# Minibinder design notes: bAvd-like domain-containing protein (Parcubacteria group)

Target, bAvd-like domain-containing protein, possibly one domain of the full protein: MPVLDKAKTSYKNWLSVHRNIERTARFGLGLKVDNLFLDLLELLRKAVFTPIDKKVLVLQLVSDKIDVLRFFIQILWESKLISNNQYILLETDINEIGRSVGGWKKGLISKTSAFKTEERKQ

Starting binder, a 78-residue minibinder: SSKELIEILLQMLLAEYQKLQQQYDFYTETRKRIDDDDDDDDDNDDLRARIDKNQDQIEKQKRELQEIIKALQKEKKQ

Co-folded model of the target and the binder:
Amino acid sequence: MPVLDKAKTSYKNWLSVHRNIERTARFGLGLKVDNLFLDLLELLRKAVFTPIDKKVLVLQLVSDKIDVLRFFIQILWESKLISNNQYILLETDINEIGRSVGGWKKGLISKTSAFKTEERKQ
Amino acid sequence: SSKELIEILLQMLLAEYQKLQQQYDFYTETRKRIDDDDDDDDDNDDLRARIDKNQDQIEKQKRELQEIIKALQKEKKQ
């Protein structure tokens, strides 16, 4: 749940940035970023309810979505469509989500039979 | 099948490691653009500091992944 809460907060921050983007870009690249954010939220929610043996796969899809989202936010910034402060806000959020997803994947991998077998040899 | 599971997990972690490397490289290119682009109008020190911090965090994540990858590789050989 903590990573989903981070993602919800990040989406609220995105909404505040999105409404201030110039009209042409707001309905172009801005919409693309908005859809990627919503996709990220859906995948994270799906990961919560996915059985443990398939959860890492869904989290990999989450990681892929984060990469695409970061790429388009970088384009917004490089094109001067968002400010340095707006970019720092969003980029910080996305990195925190990425770290949390990475930690979640590592935690699940640590719980696999392979690691349990190593622990029980002692 | 334990060895098959280990192999699947290794492939996923190696792919994640490669994605972190690509992210790191993008920050390196971004810093170059900031350094090249502009000398006068920027108080880009905050951006440079943010990029450096993010690259440091990526290096930490890569190191943590390498430790798990190494452990799984050792288990696969056993």

The binder used two helices, joined by an aspartate-rich stretch, to cover a largely helical face of the target. Three regions of that face matter here. The first is a greasy patch around the target's W77, Y87 and I88. The second is a polar and charged middle that includes D64, D67, R70, E91, N95 and R99. The third is an end where I109 sits near K105, K106 and K116.

In the starting design, binder helix 1 placed L9 and L13 on I109, K19 against D64, Q23 on R70, Y27 on E91 and N95, and T30 and I34 on W77. Binder helix 2 placed L47 on the greasy patch, N54 and Q57 in the polar middle, and E64 against K106.

All structures and binding outcomes below were computed; nothing here was measured. Each step was compared with the running best, which at first was the starting design.

## 1. Y27S + L47R

Two binder positions changed. On helix 1, Y27 hydrogen-bonded to the target's E91 and N95 and lay against E91. On helix 2, L47 was buried among W77, N84, Y87 and I88.

Record for Y27S + L47R: predicted outcome, loss of affinity. The running best stayed as it was. The variant's modelled pose was too uncertain to read new contacts from. A likely reason is that serine gave up the tyrosine's ring while arginine brought a charge to a greasy patch, but the two effects were not separated.

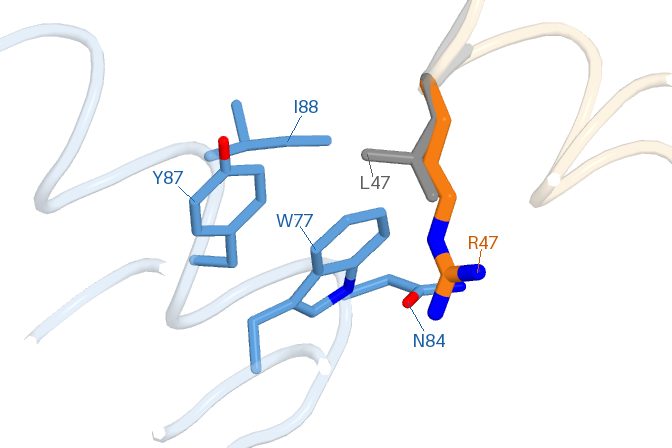
Close-up of L47R, laid onto the earlier design's pose, with the old side chain in gray, the new one in orange and target residues W77, N84, Y87 and I88 in blue. Each close-up shows one of several predicted models, with close polar atoms joined by dashes; only those that persist from model to model count as bonds in the text.

## 2. Q61D

Q61, on binder helix 2, sat near the target's G98 and R99 without making much contact.

Log entry for Q61D: binder likely on par with the running best, so the substitution was not carried forward. D61 formed a salt bridge with R99 and lay against it, while the neighboring Q57 lost its hydrogen bond to R99. F26 also gained contacts with W77 and Y87. The new charge pairing was probably offset in part by the lost hydrogen bond.

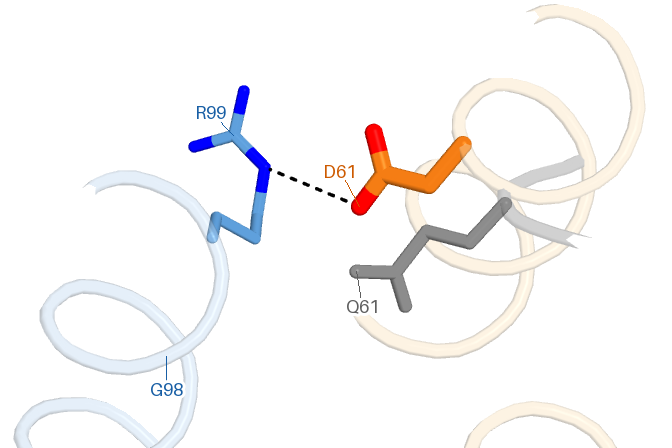
Close-up of Q61D with target residues G98 and R99.

## 3. K19F + E75D

K19, on binder helix 1, held a salt bridge with the target's D64. E75, near the end of helix 2, only came close to A114.

Think of K19F + E75D as a predicted downgrade to binding; the running best was kept. No new contacts could be assigned, because the model did not settle on a reliable pose. Phenylalanine cannot pair with an acidic residue, which may explain the loss, though E75D was never tested alone.

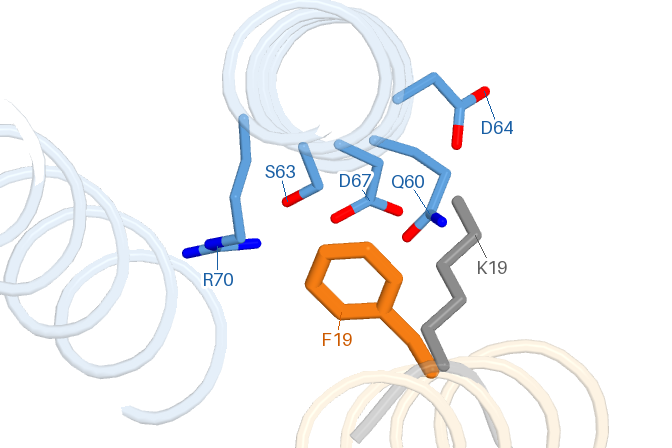
Close-up of K19F, laid onto the earlier design's pose, with target residues Q60, S63, D64, D67 and R70.

## 4. N54L

N54, midway along binder helix 2, made a hydrogen bond to the target's N95.

According to the prediction, the N54L variant bound the target far better than the running best, and it became the new running best. L54 lay against N95 in place of the hydrogen bond. Elsewhere, F26 gained W77 and Y87, E75 gained a hydrogen bond to S113, and Q57 lost its bond to R99. Leucine probably gained more from being buried here than asparagine did from one polar contact.

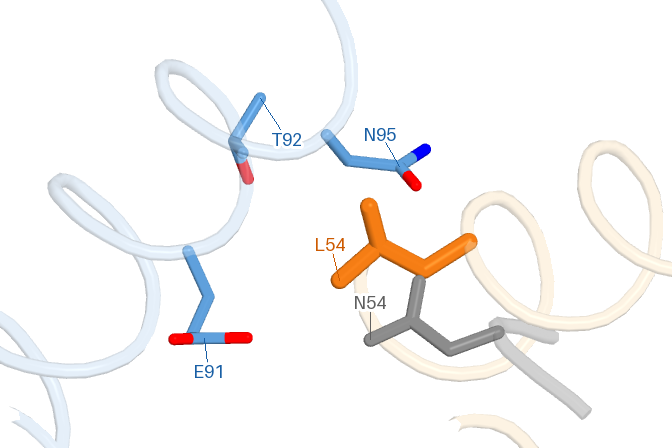
Close-up of N54L with target residues E91, T92 and N95.

## 5. S2Y + T30V

Both positions were on binder helix 1. S2, near its start, was close to the target's K116 but scarcely in contact. T30, toward its far end, rested on W77 and Y87.

Benchmarked against the running best, the S2Y + T30V variant ranked higher for predicted binding, and both substitutions were carried forward. V30 kept the contacts with W77 and Y87, while Y2 found no lasting partner. R33 gained K80 and I34 gained N84, but M12 lost V56 and Q60, and L13 lost I109. Valine's less polar side chain likely suited the two aromatic residues better, although the pair was not split.

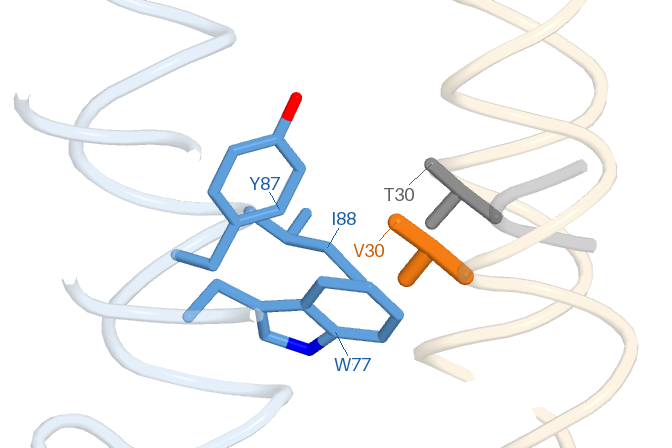
Close-up of T30V with target residues W77, Y87 and I88.

## 6. F26P

F26, on binder helix 1, was in contact with the target's Q74, W77, E78 and Y87.

Per the run, F26P appears to compromise predicted binding, so F26 was retained. P26 still met Q74 and Y87 but no longer reached W77 or E78. R33 lost its hydrogen bond to the backbone of W77 and its contact with K80. Y27 gained contacts with Y87 and N95. The loss of an aromatic ring, along with proline's poor fit within a helix, is the probable cause.

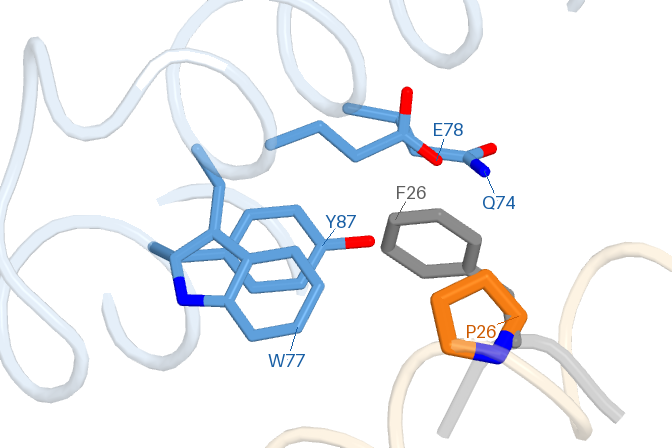
Close-up of F26P with target residues Q74, W77, E78 and Y87.

## 7. E29L + I34F

E29, on binder helix 1, was near the target's W77 with little real contact. I34, at the end of the same helix, lay on N84.

Record for E29L + I34F: predicted outcome, no change in affinity. Neither substitution was kept. F34 reached W77, N84 and I88, whereas L29 touched nothing consistently. The pose also shifted: M12 regained Q60, L13 regained I109 and Q57 regained its bond to R99, while F26 lost Y87. The larger ring probably did add contact at position 34, but the contacts do not show why the total came out level.

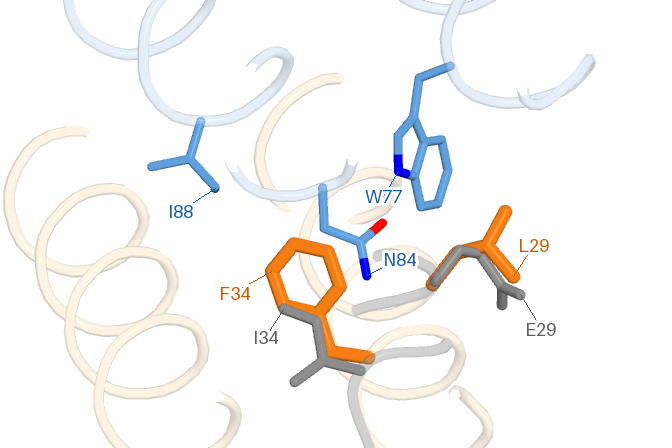
Close-up of E29L and I34F with target residues W77, N84 and I88.

## 8. K19R

In the running best, K19 on binder helix 1 formed its salt bridge with the target's D67.

Log entry for K19R: binder likely looser than the running best, so lysine stayed. R19 kept the salt bridge and also lay against D67, but it came close to the positively charged K105. Q23 exchanged its hydrogen bond to R70 for one to N95. Repulsion between R19 and K105 is one possible reason.

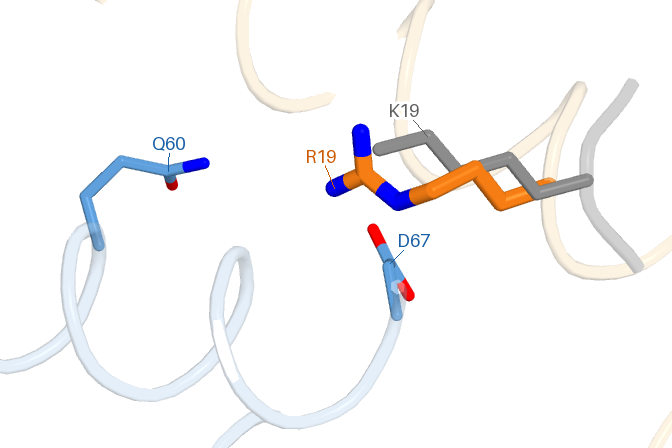
Close-up of K19R with target residues Q60 and D67.

## 9. F26P + R33H

This step combined F26P with a change at R33, also on binder helix 1. F26 touched the target's Q74, W77, E78 and Y87. R33's side chain hydrogen-bonded to the backbone of W77 and lay over W77 and K80.

Think of F26P + R33H as a large predicted downgrade to binding; the running best did not change. The modelled pose was too unsure to give new contacts. F26P had already been predicted to weaken binding alone. Histidine's shorter side chain may have added to the loss, but R33H was not isolated.

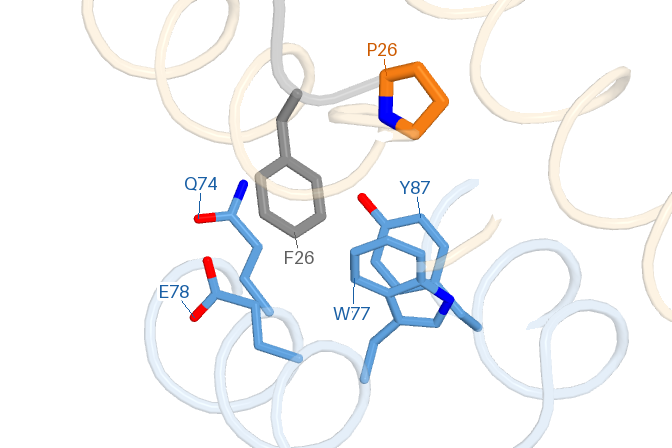
Close-up of F26P, laid onto the earlier design's pose, with target residues Q74, W77, E78 and Y87.

## 10. V30N + R50F

V30, on binder helix 1, rested on the target's W77 and Y87. R50, on helix 2, hydrogen-bonded to N85 and lay on I88.

According to the prediction, the V30N + R50F variant bound the target far worse than the running best, and neither substitution was kept. N30 hydrogen-bonded to Q74 and Y87, and F50 covered I88, E91 and T92. The pose shifted, with F26 losing W77 and E78 while Y2, L9 and L13 gained contacts at the other end. Polar asparagine probably suited the aromatic patch poorly, but R50F may share the blame.

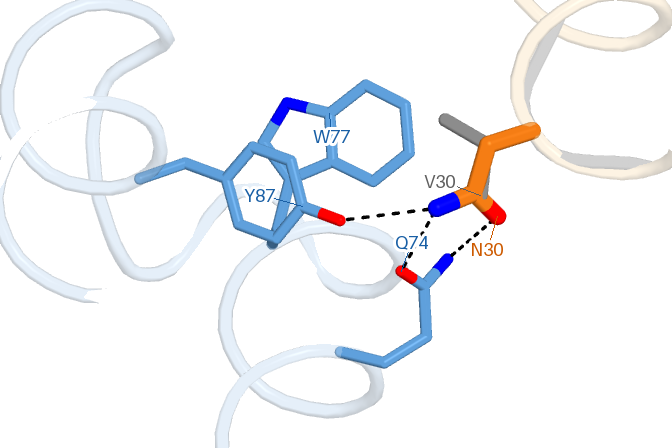
Close-up of V30N, with the old binder laid onto the new pose, showing target residues Q74, W77 and Y87.

## 11. Q23E + Y27H

Both residues sat mid-helix on binder helix 1. Q23 hydrogen-bonded to the target's R70 and lay against it. Y27 did the same with E91.

Benchmarked against the running best, the Q23E + Y27H variant ranked equally for predicted binding, so both original residues stayed. E23 formed a salt bridge with R70 and a hydrogen bond to Q74, but came close to the like-charged E91. H27 hydrogen-bonded to Y87 and touched both Y87 and E91. The pose shifted, and K19 moved its salt bridge from D67 to D64. The gain at R70 was perhaps offset by repulsion from E91.

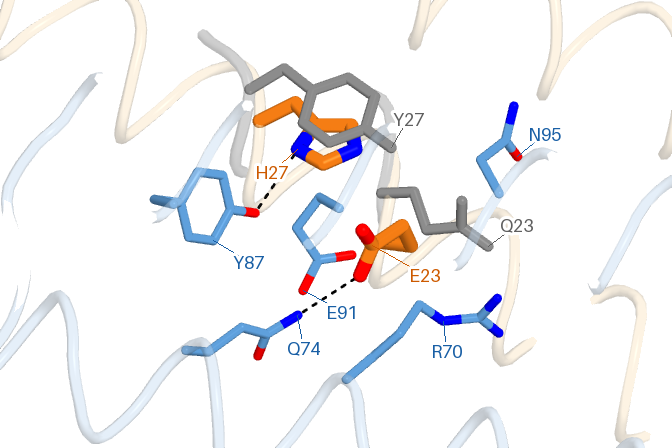
Close-up of Q23E and Y27H with target residues R70, Q74, Y87, E91 and N95.

## 12. E29T

E29, on binder helix 1, was again beside the target's W77 with hardly any contact.

Per the run, E29T appears to be neutral for predicted binding, and E29 was kept. T29 did rest on W77. Y27 gained a hydrogen bond to N95 and Q57 gained one to R99, while Q23 lost R70 and Q57 lost N95. Threonine's small side chain probably offered W77 only a little extra contact.

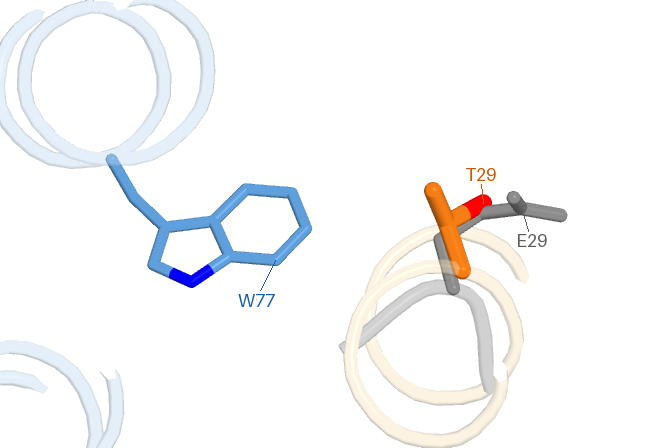
Close-up of E29T with target residue W77.

## 13. L9Y + I68L

L9, on binder helix 1, and I68, on helix 2, had no lasting target contact in the running best.

Record for L9Y + I68L: predicted outcome, gain of affinity. Both substitutions were carried forward. Y9 reached V56, I109 and T112, and L68 settled on K106 and I109. Y2 now met K116, and M12 regained V56 and Q60, while Q23 lost its bond to R70. The larger, aromatic tyrosine probably helped fill the space around I109, but the two changes were not tested apart.

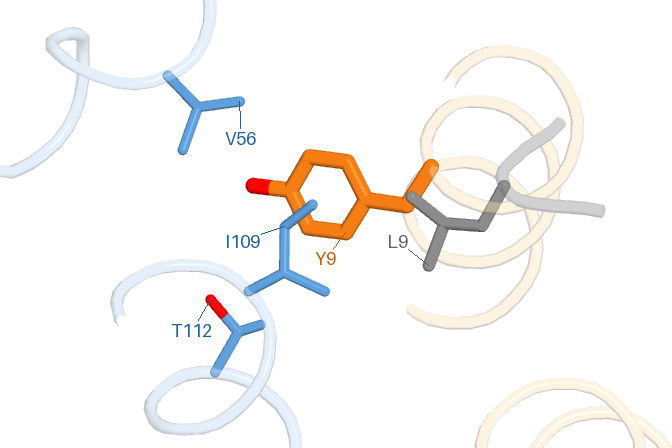
Close-up of L9Y with target residues V56, I109 and T112.

## 14. L47N

L47, near the start of binder helix 2, lay on the target's N85 and I88.

Log entry for L47N: binder likely on par with the running best, so leucine stayed. N47 hydrogen-bonded to N85 and still touched I88, and D43 also gained a hydrogen bond to N85. The new polar contacts probably made up for the lost greasy surface.

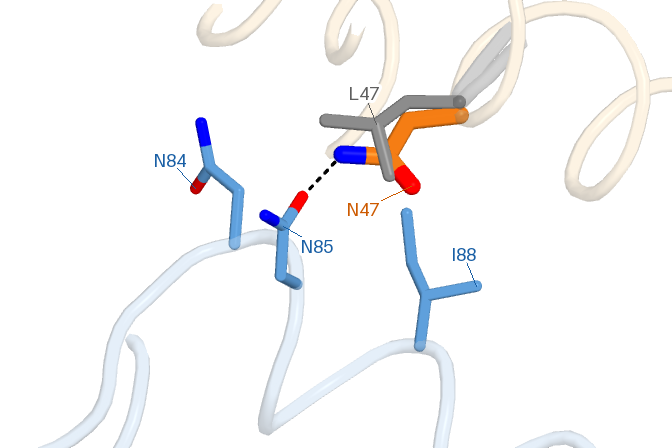
Close-up of L47N with target residues N84, N85 and I88.

## 15. Q23Y + V30R

Both positions were on binder helix 1. Q23 lay on the target's R70 and hydrogen-bonded to N95. V30 rested on W77 and Y87.

Think of Q23Y + V30R as a large predicted downgrade to binding; the running best stood. With no dependable pose, its contacts could not be read. Arginine likely put a charge where a small greasy side chain had fitted, though Q23Y could also have contributed.

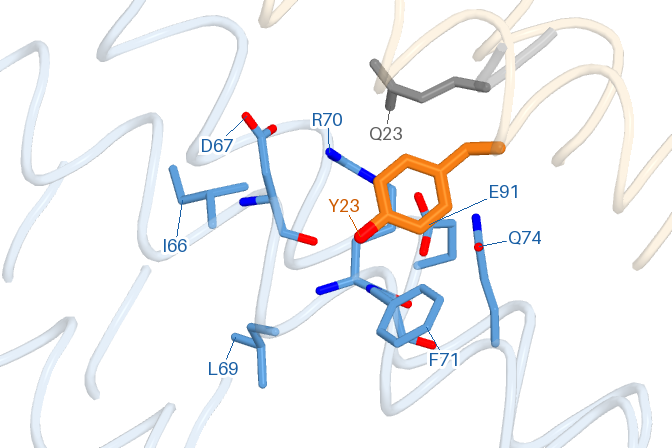
Close-up of Q23Y, laid onto the earlier design's pose, with target residues I66, D67, L69, R70, F71, Q74 and E91.

## 16. Q57S

Q57, on binder helix 2, hydrogen-bonded to the target's N95 and lay against R99.

According to the prediction, the Q57S variant bound the target better than the running best, and S57 was carried forward. It kept the bond to N95 but gave up R99. Q23 gained hydrogen bonds to Q74 and E91 while losing N95, and Y27 gained Y87. In exchange, the salt bridges from E16 to K105 and from K19 to D67 were lost. The smaller serine may have let the neighboring residues settle better, but the contacts do not clearly explain the gain.

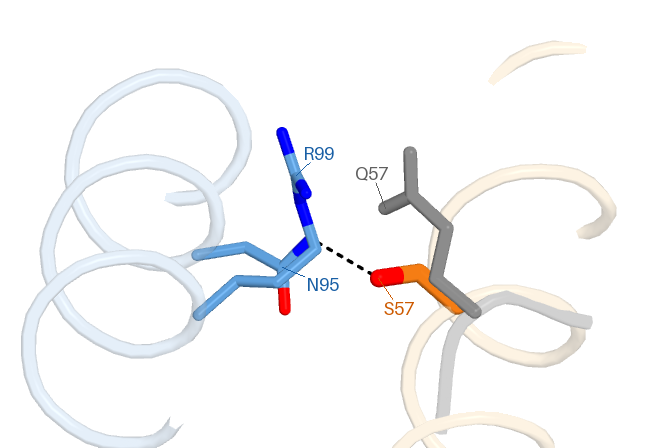
Close-up of Q57S with target residues N95 and R99.

## 17. M12G + L54T

M12, on binder helix 1, lay on the target's Q60. L54, on helix 2, covered E91 and N95.

Benchmarked against the running best, the M12G + L54T variant ranked far lower for predicted binding and was not adopted. G12 made no lasting contact, and T54 only grazed N95. Q23 lost its hydrogen bonds to Q74 and E91, while Y27 gained I88 and N95. Both replacements removed greasy surface, which probably explains the drop, but their shares are unknown.

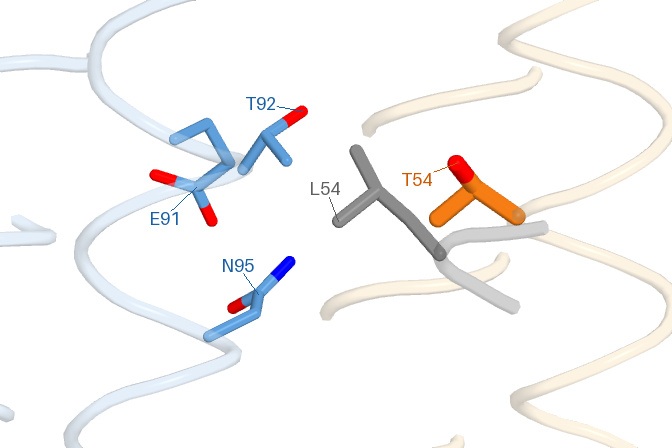
Close-up of L54T with target residues E91, T92 and N95.

## The final design

The overall best was the design from step 16, which carried S2Y, L9Y, T30V, N54L, Q57S and I68L. It was predicted to bind far better than the starting design, with a confidently modelled interface.

Final binder: SYKELIEIYLQMLLAEYQKLQQQYDFYTEVRKRIDDDDDDDDDNDDLRARIDKLQDSIEKQKRELQELIKALQKEKKQ

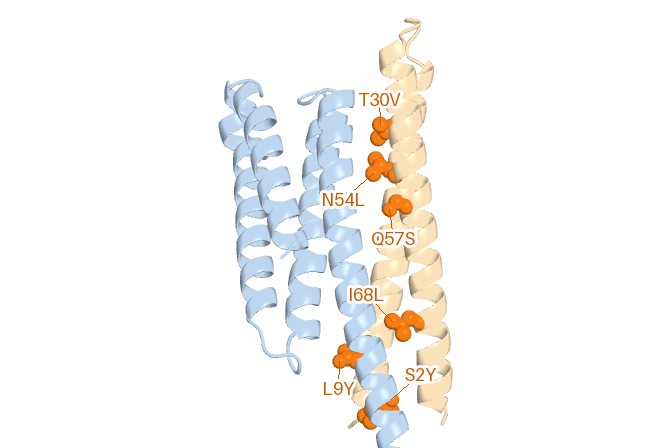
The whole final complex, with the target in pale blue, the binder in pale orange and the side chains that differ from the start as orange spheres.

## What this target wants from a binder

The predictions favor greasy and aromatic side chains around the target's W77, Y87 and I88. F26 is the clearest case, since proline there was predicted to weaken binding even as a single change. Position 30 seems to want a small, nonpolar residue: valine came in with a gain, while asparagine and arginine both appeared in much weaker variants, always alongside another change. Position 47 is more forgiving. Asparagine matched leucine there, but arginine was part of a losing pair.

On helix 2, leucine at position 54 has the strongest support. It brought a large predicted gain by itself, and replacing it with threonine, together with M12G, went with a large loss. Serine at position 57 was also favored by itself, so a longer side chain reaching for R99 is not required.

Near I109, tyrosine at position 9 and leucine at position 68 were favored as a pair. Lysine at position 19 suits the acidic D64 and D67. Arginine was predicted to be worse even though it kept a salt bridge, so matching the charge alone is not enough.

Positions 29 and 61 tolerated the changes tried without a predicted benefit. Position 23 accepted glutamate alongside Y27H, but tyrosine there appeared only in a much weaker pair. The predictions advise against proline within helix 1, against charge facing the W77 and Y87 patch, and against trimming the greasy contacts at positions 12 and 54 together. They also suggest that a new hydrogen bond or salt bridge does not ensure a gain.